# Shaping a minibinder against a Bacteroidota thiol-disulfide isomerase

Target sequence: MKLLSIFFLSFFLSGNTWVLDINQAESVAKENHKYILINFSGSDWCGPCIRTHKEIFEKEAFENYADKNLVLVRADFPRLKKNQLPTEQLKKNNELAVKYNPEGDFPLTVLTDEDGKVIKEWKGFPNCSSEDFVKQVTDAIR

Starting binder: RIILIILIFLDEYLDRELKRIIERRVEIKNERNDDEEDEEEDEEIIEQQELFFYYLRMRRRIRRLIKILA

Co-folded model of the target and the binder:
Amino acid sequence: MKLLSIFFLSFFLSGNTWVLDINQAESVAKENHKYILINFSGSDWCGPCIRTHKEIFEKEAFENYADKNLVLVRADFPRLKKNQLPTEQLKKNNELAVKYNPEGDFPLTVLTDEDGKVIKEWKGFPNCSSEDFVKQVTDAIR
Amino acid sequence: RIILIILIFLDEYLDRELKRIIERRVEIKNERNDDEEDEEEDEEIIEQQELFFYYLRMRRRIRRLIKILA
């Protein structure tokens, strides 16, 4: 049983941290002079959302760039009963959608400055490599 | 002028509907017991989620029209 605990801990040591609170994200972004990337996802029903995470966000090119340059915000809208979020998180995700995703696009990825002002949006799967996505982010900031 | 007044009333109606939908989505979460639930989708969760985004789209479009006409 101890070996299983060690393996479980190893999984949490990899990948980027996705923040669930936009106010926290803005505070961190301002302190560290970073941009904010918000992703609207349907983790248990949206195939293109799952594809975006696997092919772009979970690749080393994006992870290395994001670690240094972005605060990542996740707004998930699950449909399975077992995956429903805590009440406070549901409320925060609804508020994010009111502001940034009023058309209800899934996936939607929104790049903002540290004050939450929209710089660029990607509607649907970005249809590019992780490296190309990072280039699009760097081009939009400049 | 009559069209603008109608749009303002519609915006107020949509705002009240959005608030009601948000409250219902919270109520559903509080009512669900996930101890016995596996991988089943809840029809009401899906319906309220779709309704939430439908009313968001409508309100955004109404507000654009109000801004143009004002």

The site on the isomerase runs from a basic stretch (R79, K81, K82), along a helix bearing T87, L90, K91, N94, A97 and V98, to a loop containing P102 and E103. F77 and F106 add aromatic surface. The 70-residue binder meets it with two helices joined by an acidic loop. Residues numbered 77 and above always belong to the target here, and lower numbers to the binder.

All structures are computer models, and every effect on binding is predicted from them rather than measured. Each mutant is built on, and compared with, the best design so far, called the working design.

## Helix 1 and the face of helix 2

D11Y ranks higher than the starting binder and becomes the working design. Neither the aspartate nor the tyrosine at this helix 1 position makes steady contact with the target, and V26 loses its packing against the target's T87. The contacts do not explain the gain.

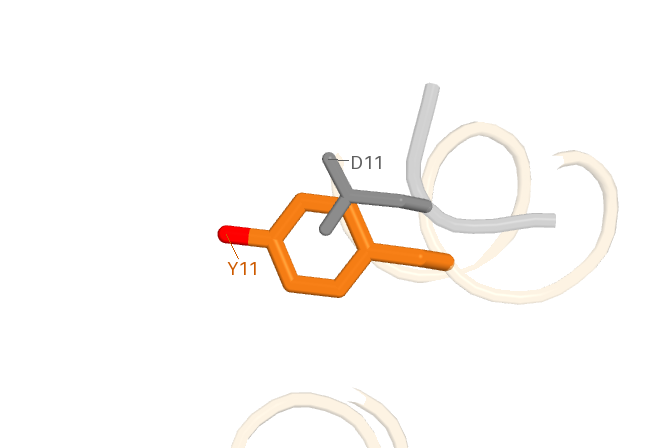
D11Y, with no target residue near enough to draw; close-ups show old side chains in gray, new ones in orange and target residues in blue. Throughout, dashed lines are the polar contacts of just the one model drawn; the discussion ignores those that don't recur across predictions.

R25Q/I45G/F52V ranks about level, so it is not kept. On helix 1, glutamine preserves the arginine's hydrogen bond to the target's N94 and rests against L90. On helix 2, glycine gives up the isoleucine's contact with Q84, and valine only grazes N94 where phenylalanine covered N94, A97 and V98. New contacts elsewhere, including I22 against N94 and a salt bridge from E23 to K91, may offset the losses.

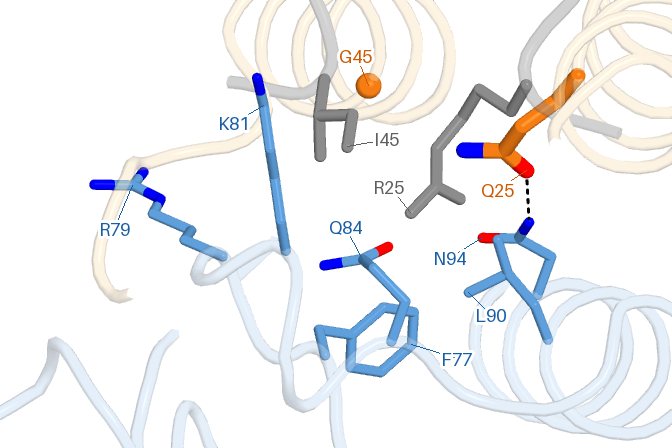
R25Q and I45G, with target residues including Q84, L90 and N94.

E37Y/L56W ranks far worse and is dropped. In the working design, the loop residue E37 only brushes the target's K82, while L56 on helix 2 lies against A97, V98 and P102. The mutant cannot be placed reliably on the target. Tryptophan may be too bulky for that patch, but the tyrosine could also be responsible.

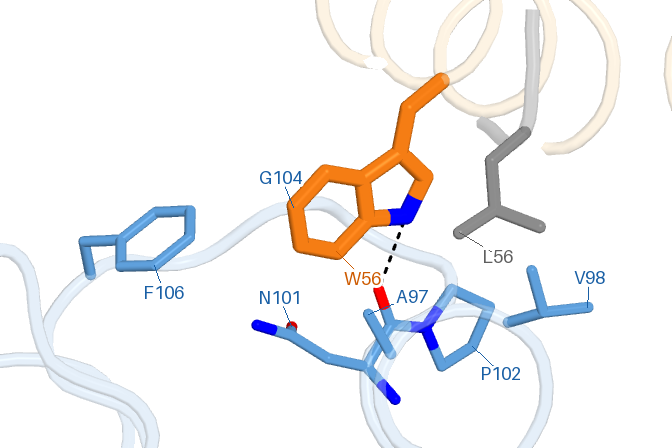
L56W beside the target's A97, V98 and P102.

L56A/K67E leaves the ranking essentially unchanged and is set aside. Alanine keeps the contact with the target's P102 but no longer reaches A97 or V98, while helix 1 picks up packing through L18, I22 and V26. Position 67, near the end of helix 2, has no steady partner with either charge. The leucine's full reach seems dispensable.

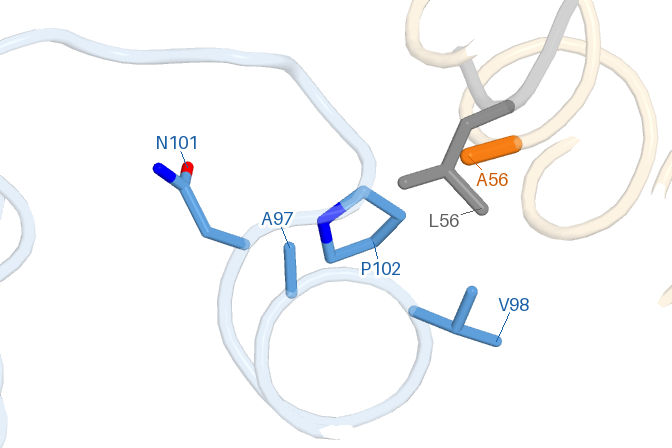
L56A with the target's A97, V98, N101 and P102.

## Helix 2 and the acidic loop

R57H/R59K underperforms in silico and is not carried forward. Binder R57 lies against the target's E103 and hydrogen-bonds to the backbone of both P102 and E103, whereas R59 only skims V98. The mutant has no dependable modelled position. Losing a long, positive side chain beside an acidic residue is a plausible cause, though the two changes are not separated.

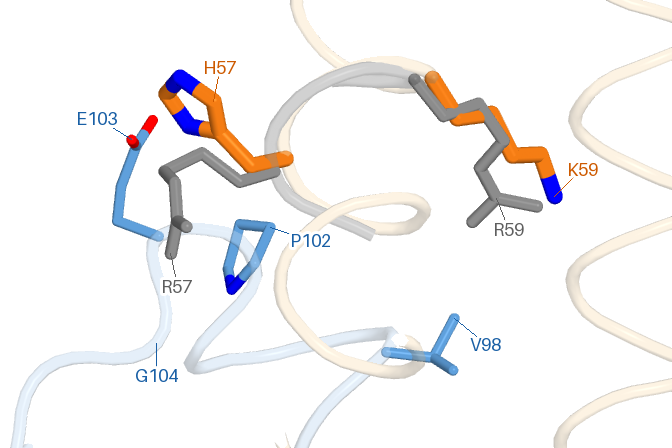
R57H and R59K near the target's V98, P102 and E103.

R32N is computed to be roughly neutral, and the working design stands. This loop arginine has no steady partner, and asparagine makes only glancing contact with the target's K81. Backbone hydrogen bonds from E40 to K81 and from Q49 to P78 disappear without an evident cost.

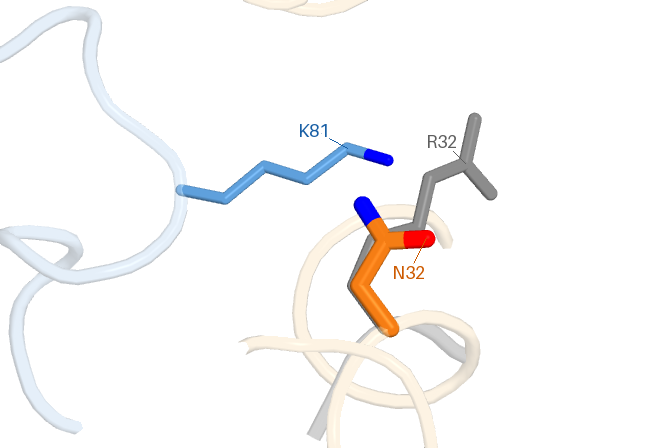
R32N next to the target's K81.

E39R/F53Q is strongly disfavored by the calculation and is discarded. In the loop, E39 forms a salt bridge with the target's K82, so arginine would set like charges together. On helix 2, F53 nestles among F77, A97, G104 and F106, a largely nonpolar pocket that should suit an aromatic ring better than an amide. No trustworthy complex emerges, and either change could account for that.

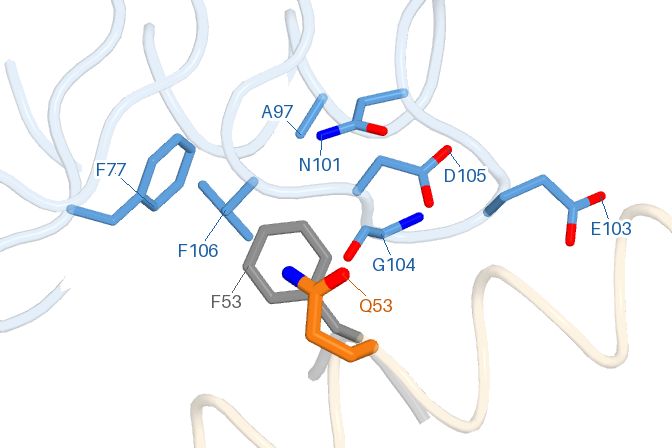
F53Q among target residues including F77, A97, G104 and F106.

D38E/F52L ranks lower and is left behind. The longer loop glutamate forms a salt bridge with the target's K81, where aspartate only grazed K82. Leucine, however, gives up the phenylalanine's packing on N94, A97 and V98 and just skims F77 and N94, and E50 loses its salt bridge to R79. Since valine at 52 is tolerated in another combination, a smaller side chain there is not a sufficient explanation.

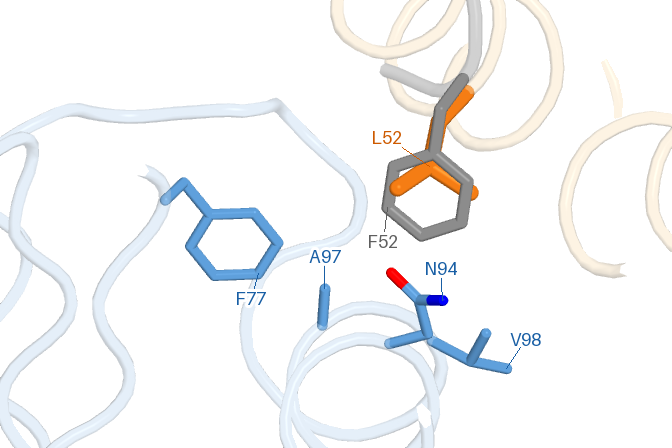
F52L with the target's F77, N94, A97 and V98.

Q49D/R57Y ranks much lower, with no reliable binding arrangement, and is dropped. Binder Q49 normally rests on the target's F77 and hydrogen-bonds to R79 and to the backbone of F77 and P78. Aspartate is shorter and cannot donate such bonds, while tyrosine removes the positive charge beside E103. Both mutants that replace R57 do poorly, which suggests it matters, but each carries a second change.

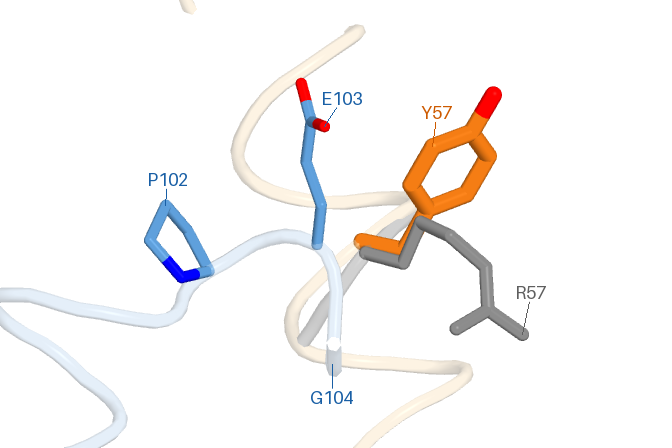
R57Y beside the target's P102, E103 and G104.

## The contacts around E103, K81 and T87

R60H outperforms the working design in silico and takes its place. In that design, the helix 2 arginine packs only against the target's P102, while histidine contacts both P102 and E103. The compact ring probably fits this loop more snugly, and the gain comes despite the loss of the backbone hydrogen bond between E40 and K81.

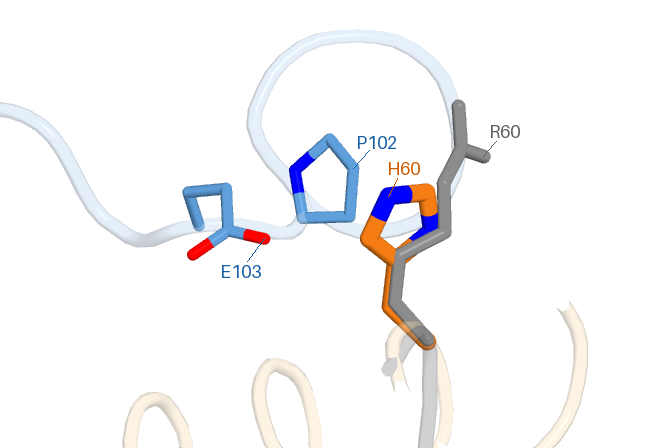
R60H against the target's P102 and E103.

R25L/N30K/D38Q is favored by the calculation, and all three changes are carried forward. Leucine keeps the packing on the target's L90, a natural nonpolar match, but forfeits the hydrogen bond to N94. Lysine at 30, like asparagine, only grazes T87. In the loop, glutamine trades a salt bridge with K81 for a hydrogen bond and adds a backbone hydrogen bond to K82.

Elsewhere, I22 settles against K91 and N94 and K29 against T87, while Q49 loses its bonds to the target backbone. Closer seating of helix 1 may contribute, but no single change can be credited.

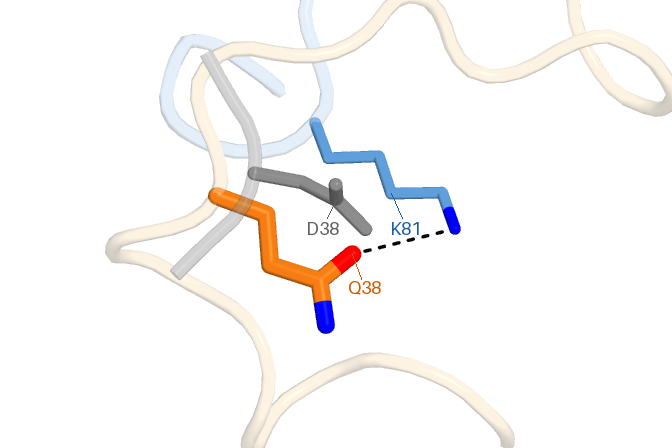
D38Q beside the target's K81.

K29V/E37D ranks better and becomes the working design. On helix 1, valine keeps the lysine's contact with the target's T87 and lets go of Q84. Aspartate at 37 remains marginal, brushing K81 instead of K82. The neighbors gain more: K30 now packs on T87, E36 forms a salt bridge with K81, and Q38 rests against K82. The benefit may therefore be indirect, and it belongs to the pair.

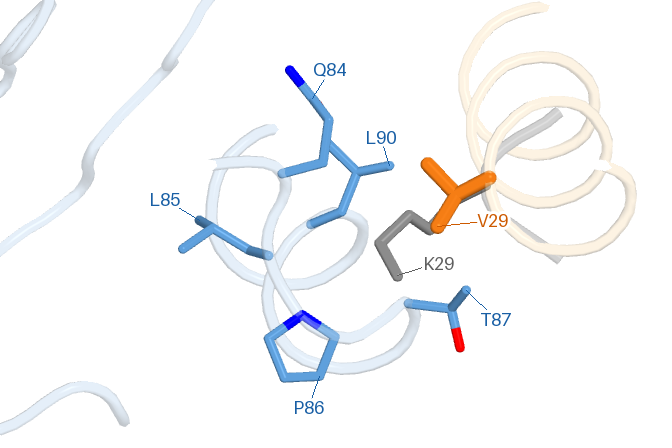
K29V with target residues including Q84, T87 and L90.

## Both helices along the target's helix

L18I makes no appreciable difference to the ranking and is not adopted. Both isomers only skim the target's V98 from helix 1, so moving the side-chain branch has little to act on. Along helix 2, F52 takes over the contact with A97 from L56.

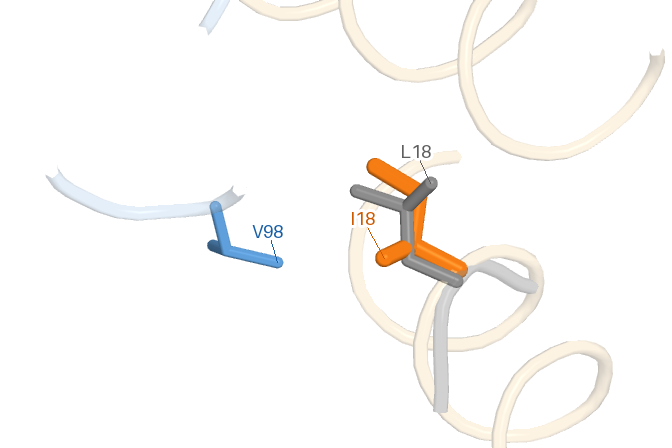
L18I near the target's V98.

L56A, this time alone, ranks on a par with the working design, which keeps its leucine. Alanine again holds the target's P102 and releases A97 and V98. Nearby, R57 gains hydrogen bonds to the backbone of P102 and E103, and R61 forms a salt bridge with E103, although E50 loses R79. Those gains may compensate for the reduced packing.

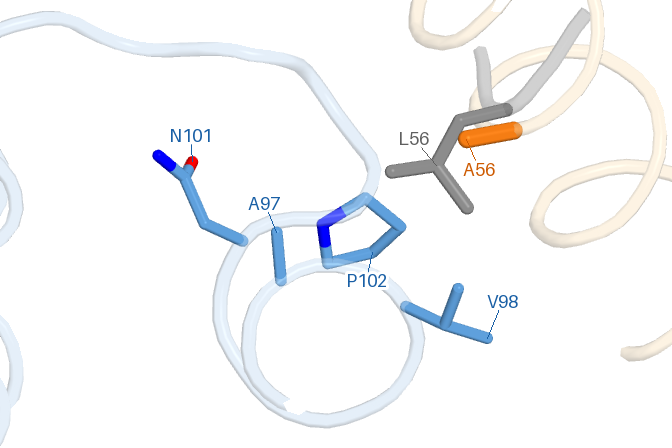
L56A alongside the target's A97, V98 and P102.

V26I is computed to be neither favorable nor unfavorable, so valine stays. The extra carbon extends this helix 1 residue's contact from the target's T87 to K91 as well. Touching more of the target does not necessarily improve predicted binding.

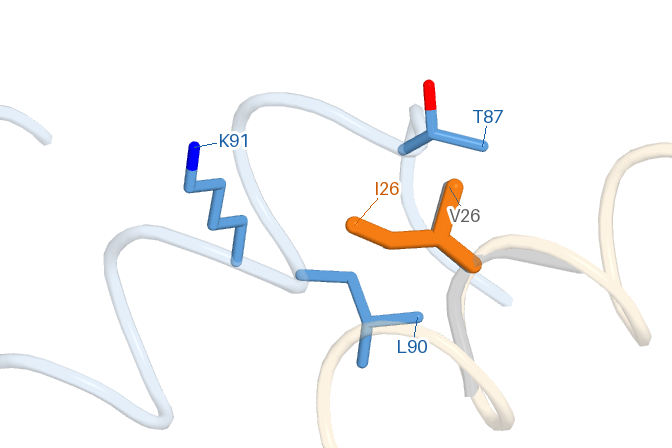
V26I with the target's T87, L90 and K91.

Q49S ranks worse and is not kept. By this stage, the helix 2 glutamine lies against the target's F77 and hydrogen-bonds to N94, whereas serine makes no steady contact. The loop also loses the E36 salt bridge to K81 and the Q38 contacts with K82. Together with the mutant containing Q49D, this suggests that the position needs glutamine's reach.

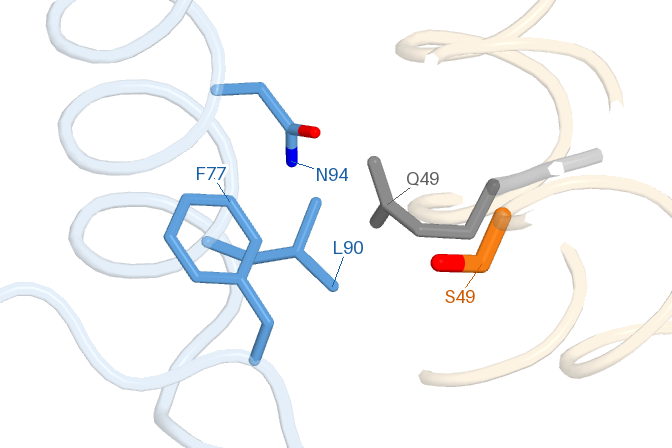
Q49S with the target's F77, L90 and N94.

## What the target wants from a binder

The best design carries D11Y/R25L/K29V/N30K/E37D/D38Q/R60H. It ranks far higher than the start, and its interface is predicted with confidence.

Final binder: RIILIILIFLYEYLDRELKRIIERLVEIVKERNDDEDQEEEDEEIIEQQELFFYYLRMRHRIRRLIKILA

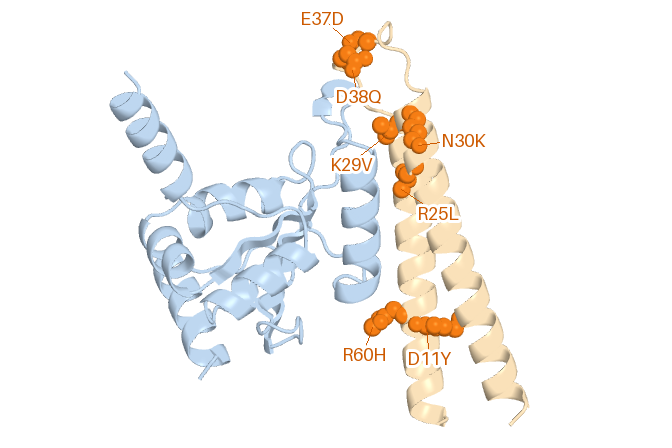
The whole final complex, with the target in pale blue, the binder in pale orange and side chains that differ from the start as orange spheres.

The predictions favor an interface carried by helix 2. It has a glutamine at 49 reaching the target's F77 and N94, a phenylalanine at 53 in the pocket by F77 and F106, an arginine at 57 beside E103, and a histidine at 60 against P102 and E103. Single changes support the choices at 49 and 60, while the evidence for 53 and 57 comes from pairs. Position 56 accepts leucine or alanine.

Facing the target's basic stretch, the favored design is acidic, with E36, E39, E40 and E50 pairing with K81, K82 and R79, though neutral glutamine serves at 38. On helix 1, the aliphatic I22, L25, V26 and V29 lie along the target's helix from T87 to N94. Tyrosine at 11 is also favored, for reasons the interface does not reveal.

The calculations argue against shortening Q49. More tentatively, because these changes come in pairs, they warn against making 53 polar, replacing R57, reversing the charge at 39, or putting large aromatics at 37 and 56.